# Side-chain changes in a minibinder against ribosomal protein uL13

The target is large ribosomal subunit protein uL13 from unclassified Enterobacteriaceae.

Target sequence: MSNNTVSINNNHRSWYLINAKEQILGRLATKIVYYLIGKHKVAYTPSIDIGDYVIVINAQKINITGNKRKNKFYFSHSGYSGGFKKISFEKLISINPQKIIHHAVKGMLPKNKIGCMVLKRLKIYADKTHQHQAQQHIHNI

Starting binder sequence: GDEEEADELIDELFRRSARRIERFFRRFLRGLRRNGGEETLEYYADRYDELLDEMFEEFIAELQ

This is the structural model for those sequences.
Amino acid sequence: MSNNTVSINNNHRSWYLINAKEQILGRLATKIVYYLIGKHKVAYTPSIDIGDYVIVINAQKINITGNKRKNKFYFSHSGYSGGFKKISFEKLISINPQKIIHHAVKGMLPKNKIGCMVLKRLKIYADKTHQHQAQQHIHNI
Amino acid sequence: GDEEEADELIDELFRRSARRIERFFRRFLRGLRRNGGEETLEYYADRYDELLDEMFEEFIAELQ
Repeated sequence: MSNNTVSINNNHRSWYLINAKEQILGRLATKIVYYLIGKHKVAYTPSIDIGDYVIVINAQKINITGNKRKNKFYFSHSGYSGGFKKISFEKLISINPQKIIHHAVKGMLPKNKIGCMVLKRLKIYADKTHQHQAQQHIHNI
Repeated sequence: GDEEEADELIDELFRRSARRIERFFRRFLRGLRRNGGEETLEYYADRYDELLDEMFEEFIAELQ
């Protein structure tokens, strides 16, 4: 009886769903990377990409506690006000939450072919609706 | 528009901090190799939150 005790099959990848609502960016990104690189799997090996797909929903509802900074207003030089727009993490998230999460995750991935392939499996949505309802067995985490 | 400005600011924020994030990632992977438990994952998750907060605060201060 032949036994193939080390066989890593990448023909099928699982799909995981993470709700970003109330989650803090760094914790969210770390959790995403954990599943994207396949570290949660027993067969994990750094040289082989066995990672899974990760869907992130409610990206614009990330908890912003502790991340609030605002620019001050300046008076204009010729009687003008320093009417700077308030630039805060909260505002950047409201405009492009996908990009912020994408960058936070990208920075945590290797800068090589594996990292590039892994990053393509990350799907980020601003609200609770995503485009992968046809996938069976999406694991909610 | 506001969307293009936000995109540029996000790009610049992460570009300026890329080496700090890379060093953090290497420490994270070493930590997981030594002890891959959930406690280790949570420790580094909190450290990444702190790093991102610092990056943002420094970036905003430089815009003023």

All structures and outcomes here are computed rather than measured, with each effect inferred by comparing predicted interfaces.

## The target surface around R27 and N96

A45V, in the binder's second helix, ranks worse than the starting design. Valine lies against the target's R27 and T30, just as alanine does. The contacts do not explain the loss, though a branched side chain may fit less comfortably in this helix.

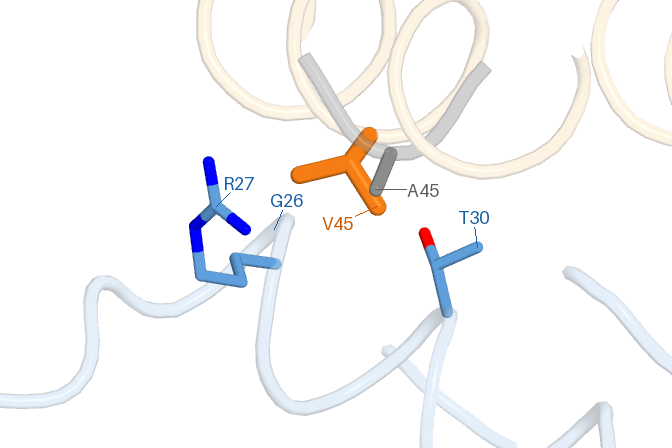
A45V beside the target's G26, R27 and T30, with the old side chain gray, the new one orange and target residues blue. Here and below, any dashes link polar atoms that lie close in one sampled model; the discussion ignores those that don't recur across predictions.

L41R/Y48F is predicted to stabilize the complex and becomes the running best. Binder position 41 keeps its contact with the target's Y34 but leaves T30. At position 48, removing the hydroxyl costs a hydrogen bond to the target's A104 backbone, while the ring stays against G26, A29, A104 and M108 and now reaches T30. Binder F24 also meets T30, although binder D49 loses a hydrogen bond to the target's R27 backbone. A nonpolar ring plausibly suits this largely nonpolar site, but neither change can be credited alone.

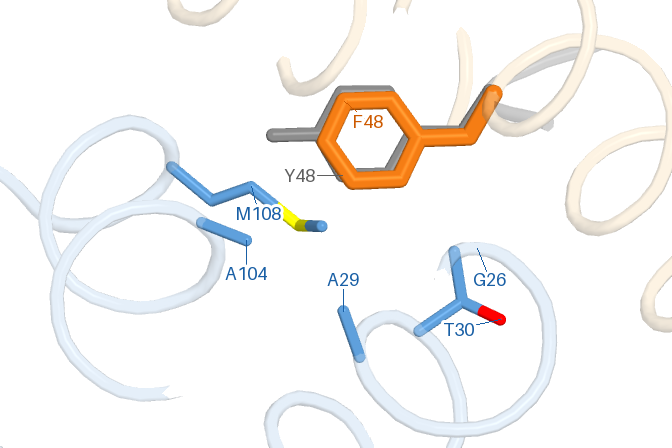
Y48F among the target's G26, A29, T30, A104 and M108.

D7E, in the first helix, leaves the ranking about the same and is not kept. Both acids hydrogen-bond to the target's N96, and the longer glutamate also rests against K99, without evident benefit.

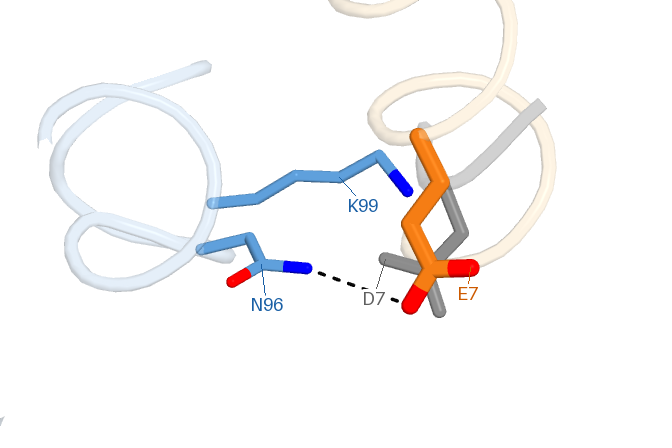
D7E with the target's N96 and K99.

E42Q likewise makes no appreciable difference, so the running best stands. The binder's glutamate only grazes the target's R27, whereas glutamine lies against it and forms a hydrogen bond. The closer contact may simply offset the loss of charge attraction.

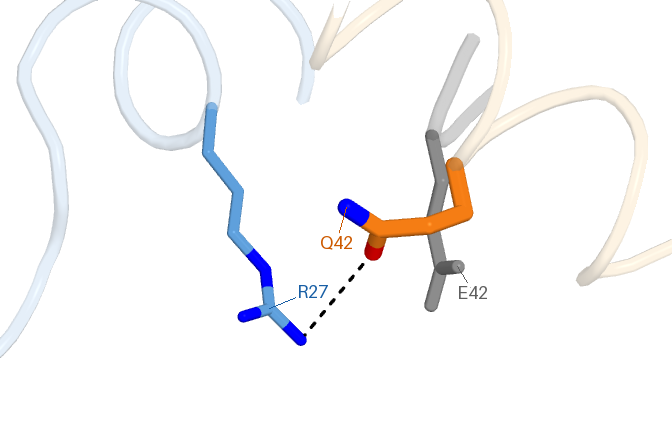
E42Q next to the target's R27.

D49E brings a large predicted loss. In the binder's second helix, aspartate touches the target's I24 and G26 and hydrogen-bonds to the G26 backbone. Glutamate keeps both neighbours but loses the bond. Since the charge is unchanged, the likely cause is reach: an extra methylene carries the carboxylate out of position.

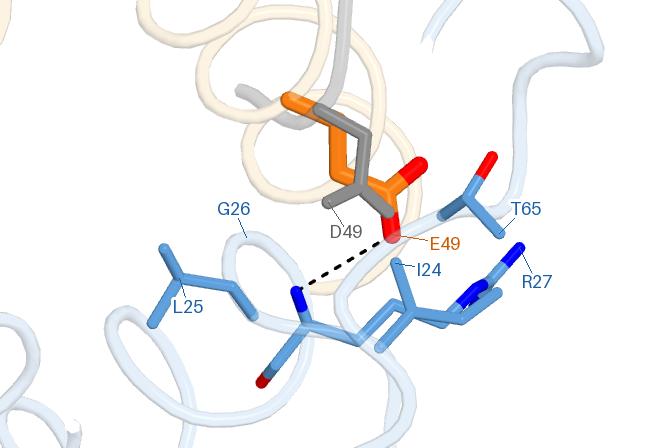
D49E near the target's I24, L25, G26, R27 and T65.

R41L/E42D ranks worse than the running best. The restored leucine touches the target's Y34 as arginine does, and binder D42 forms a salt bridge with the target's R27. However, binder F24 and F48 both lose contact with the target's T30. That lost packing may outweigh the new ion pair, though the two changes cannot be separated.

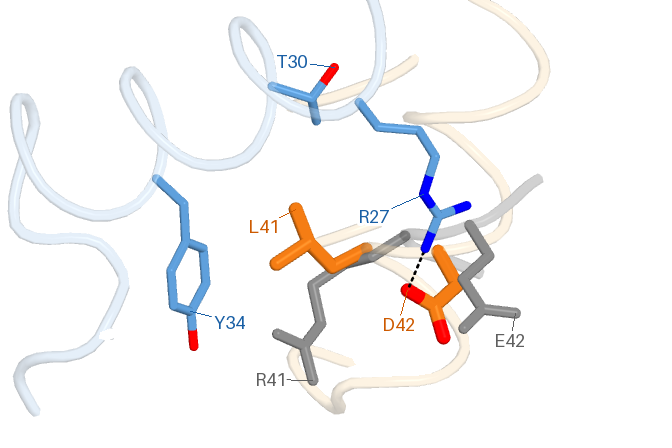
R41L/E42D with the target's R27, T30 and Y34.

## The target surface around H103 and M108

F14D ranks far worse. From the binder's first helix, the phenylalanine covers the target's I100, H103 and A104. With aspartate, the prediction finds no reliable placement for the binder, so new contacts cannot be described. Replacing a large ring with a short, charged group probably removes a nonpolar anchor.

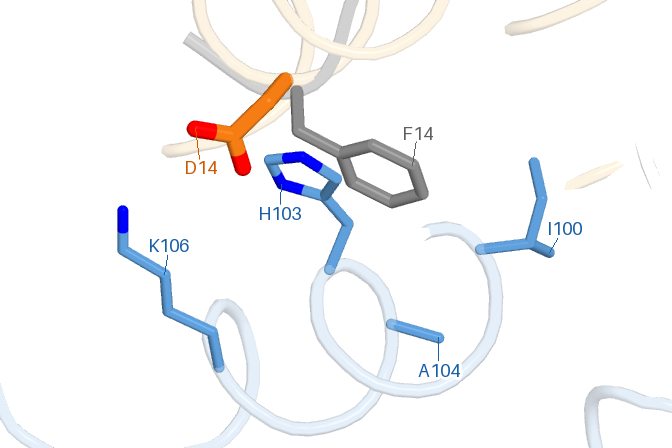
F14D with the target's I100, H103, A104 and K106.

F48T is predicted to destabilize the complex greatly. The binder's phenylalanine spans the target's G26, A29, T30, A104 and M108, but threonine reaches only G26 and M108, and binder F24 also leaves T30. A new contact between binder R33 and the target's P46 does not compensate. Tyrosine and phenylalanine both bridge the target helices here, and threonine appears too small to do so fully.

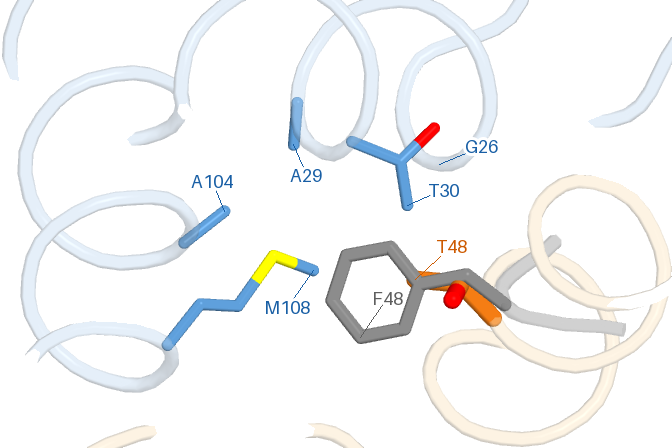
F48T among the target's G26, A29, T30, A104 and M108.

With D11Y, the predicted loss is again large. The binder's aspartate forms a salt bridge with the target's K99 and a hydrogen bond to H103. Tyrosine merely leans on H103, and binder F48 loses the target's A104. Added bulk seems a poor substitute for polar bonds beside a lysine and a histidine.

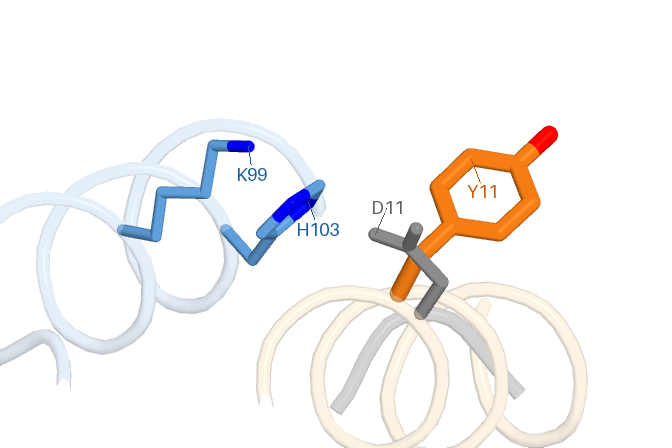
D11Y beside the target's K99 and H103.

## The edges of the interface

E5V, near the binder's N-terminus, ranks level with the running best and is not adopted. Valine gives up the salt bridge to the target's K85, stays in touch with that residue and adds contact with I87. Nonpolar contact on this target strand may roughly balance the lost charge pair.

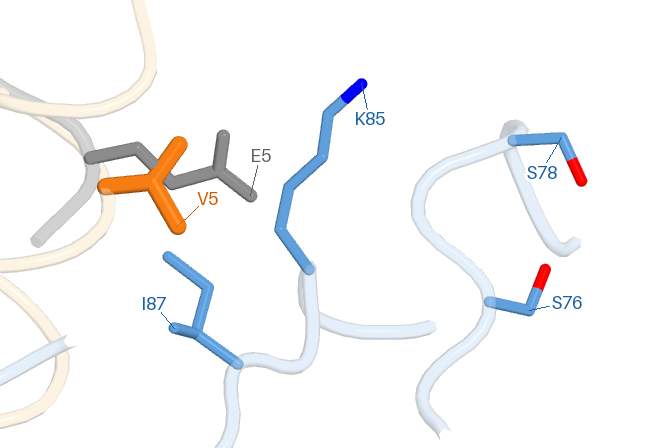
E5V with the target's S76, S78, K85 and I87.

E42F/L63D is predicted to destabilize the complex. Binder F42 lies against the target's R27 but has no negative charge to offer it. Near the C-terminus, binder L63 only brushes the target's F75 and H77, and aspartate finds no lasting partner. Binder D49 also shifts, gaining a salt bridge with the target's K68 and losing contact with G26. That shift could matter, but it cannot be assigned to either change.

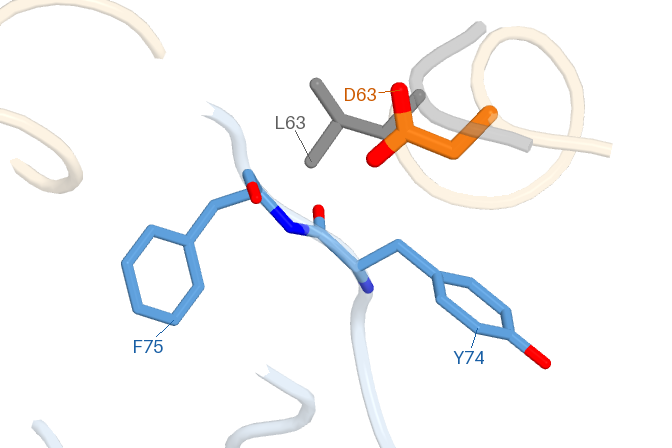
L63D near the target's Y74 and F75, with the old binder laid onto the new pose.

L32Y/I60M ranks far worse. Binder Y32 keeps the leucine's contacts with the target's Y34 and K39 and adds a backbone hydrogen bond to K39. Binder M60 keeps the target's Y74 and adds I87. Elsewhere the first helix rearranges: I21, F24 and F25 lose the target's M108, T30 and V33, respectively, while F25 gains L109 and P110 and F28 gains M108. Disturbed central packing may outweigh the local additions, with the responsible change unknown.

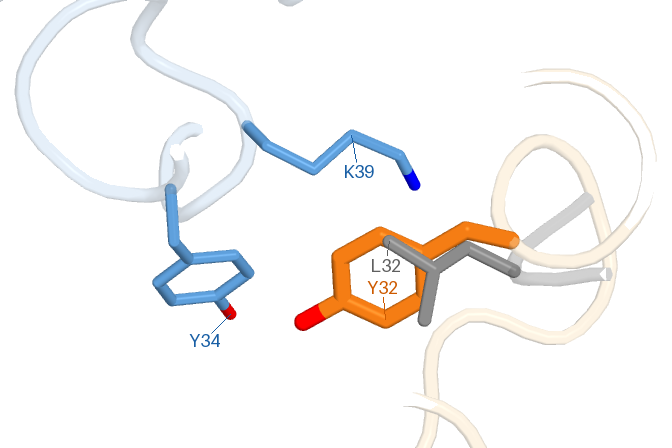
L32Y beside the target's Y34 and K39.

G36P yields a predicted gain and joins L41R/Y48F in the running best. In the loop between the binder's helices, glycine has only marginal contact with the target's Y34, and proline has no consistent target contact. Farther away, binder L9 gains contact with the target's L92. Direct contacts do not explain the gain, but proline may stiffen the turn and help position the helices.

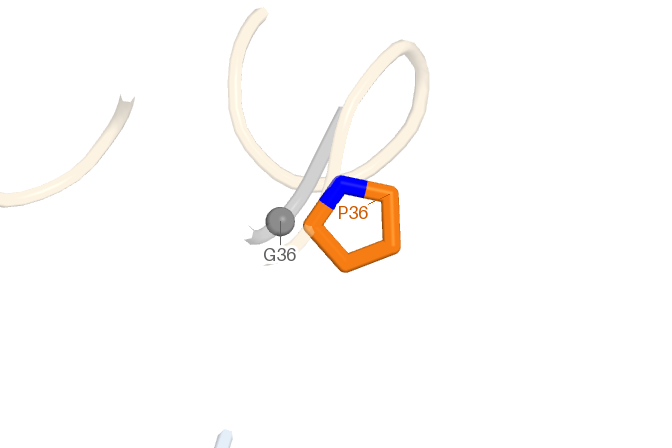
G36P, with no target residue close enough to be drawn.

## The nonpolar face and the adjoining strand

L9Q ranks worse than this running best. The binder's leucine sits against the target's L92, which glutamine scarcely reaches. Binder D2 also loses its salt bridge with the target's K85, and binder D7 and F56 lose the target's K99 and S88, respectively. A polar amide probably makes a poor partner for leucine and loosens this end of the interface.

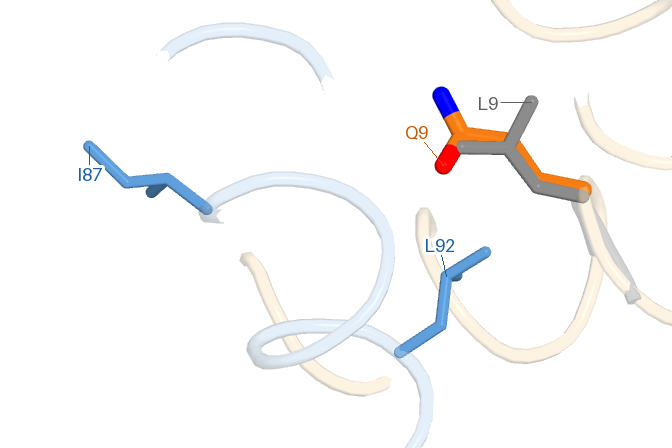
L9Q near the target's I87 and L92.

I10D is predicted to destabilize the complex by a wide margin. The binder's isoleucine nestles among the target's L92, K99 and I100, whereas aspartate makes only glancing contact with L92, N96, I100 and H103. The nearby lysine offers no rescue, which suggests that this position needs nonpolar bulk more than a complementary charge.

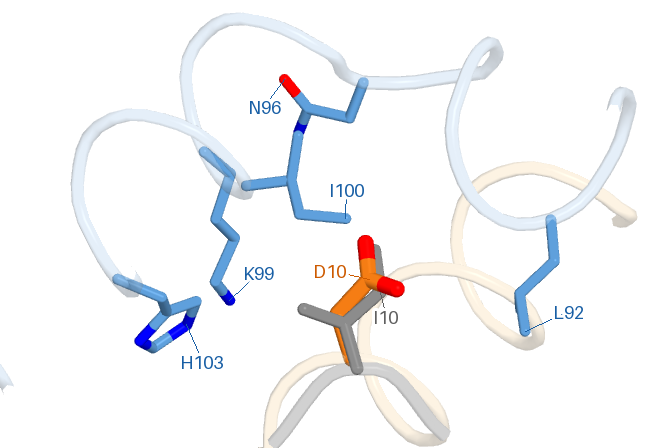
I10D among the target's L92, N96, K99, I100 and H103.

A large predicted loss also follows I21E. Midway along the binder's first helix, isoleucine contacts the target's G107 and M108, and glutamate retains only G107. Binder F24 and F48 lose the target's T30 as well. A carboxylate is costly to shield from water, and this surface appears to offer it no partner.

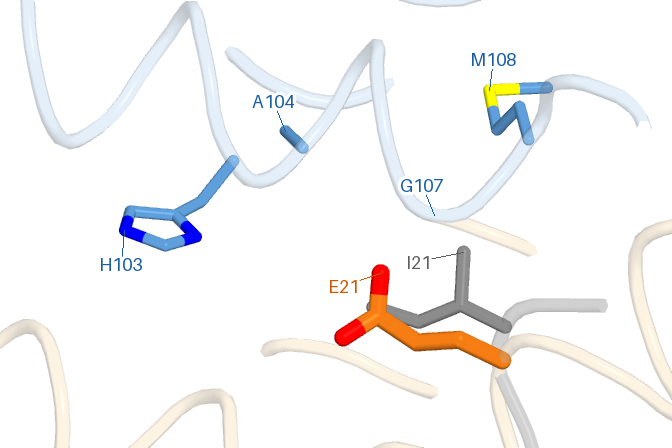
I21E with the target's H103, A104, G107 and M108.

L52V, in the second helix, ranks far worse. Both binder side chains touch the target's L25, and the only contact lost is between binder F48 and the target's T30. This hardly accounts for so large an effect. Valine is shorter and less favorable in helices, so it may fill the site less well.

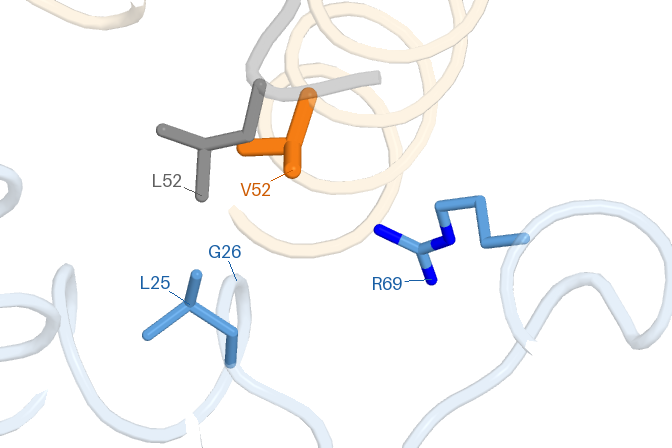
L52V near the target's L25, G26 and R69.

I60H gives a predicted loss. The binder's isoleucine lies against the target's Y74 and I87. Histidine leaves I87, contacts F73, Y74 and F75, and hydrogen-bonds to the Y74 backbone. Binder L9 and F56 meanwhile lose the target's L92 and S88, respectively. The new interactions along the strand may come at the expense of the neighbouring packing.

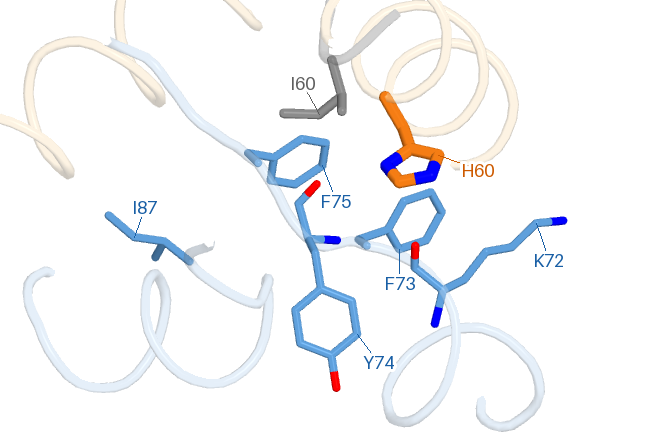
I60H with the target's K72, F73, Y74, F75 and I87.

L13F is predicted to stabilize the complex and is carried forward. The binder's leucine is almost out of reach of the target's F89, while phenylalanine sits firmly against it. Binder E5 gains a hydrogen bond to the target's S76 and contact with I87, and binder L9 reaches the target's Y74, although binder E3 leaves the target's I95. The larger ring probably fills a gap beside an aromatic partner.

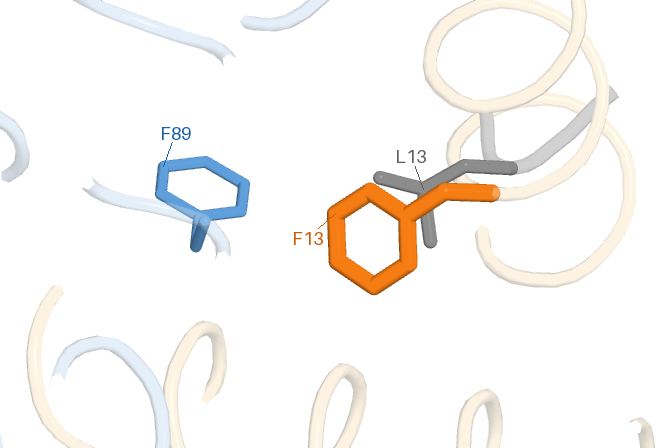
L13F beside the target's F89.

## The complex as a whole

The best design overall carries L13F/G36P/L41R/Y48F. It ranks far better than the starting design, and its interface is predicted with confidence.

Final binder sequence: GDEEEADELIDEFFRRSARRIERFFRRFLRGLRRNPGEETREYYADRFDELLDEMFEEFIAELQ

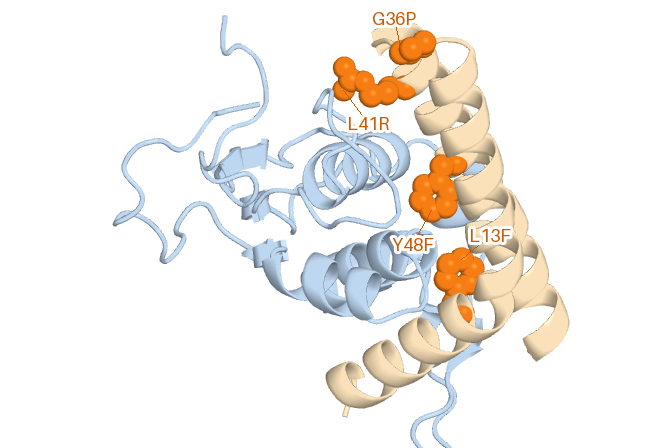
The final complex, with the target pale blue, the binder pale orange and side chains that differ from the start as orange spheres.

The predictions favor a continuous nonpolar face across both binder helices. In the first, L9 and I10 cover the target's L92 region, F13 meets F89, F14 covers I100, H103 and A104, and I21 meets G107 and M108. In the second, a ring at position 48 spans the target's G26 to M108 site, with leucine at 52 against L25 and isoleucine at 60 against Y74. Alanine is preferred to valine at binder position 45, and proline to glycine at 36. Binder R41, beside the target's Y34, is supported only in combination with other changes.

Around this face, the predictions favor well-placed acids: binder D11 against the target's K99 and H103, and binder D49 against the G26 backbone. In the final model, binder D49 and D53 also form salt bridges with the target's R69, and binder E57 with K68 and K72, though positions 53 and 57 are untested. Binder positions 5, 7 and 42 tolerate the single changes tried.

The predictions argue against polar or charged side chains at binder positions 9, 10, 14 and 21, smaller ones at 48 and 52, a longer acid at 49 and an aromatic replacement for the acid at 11. They also disfavor new bonds at the rim that come with lost packing in the nonpolar core.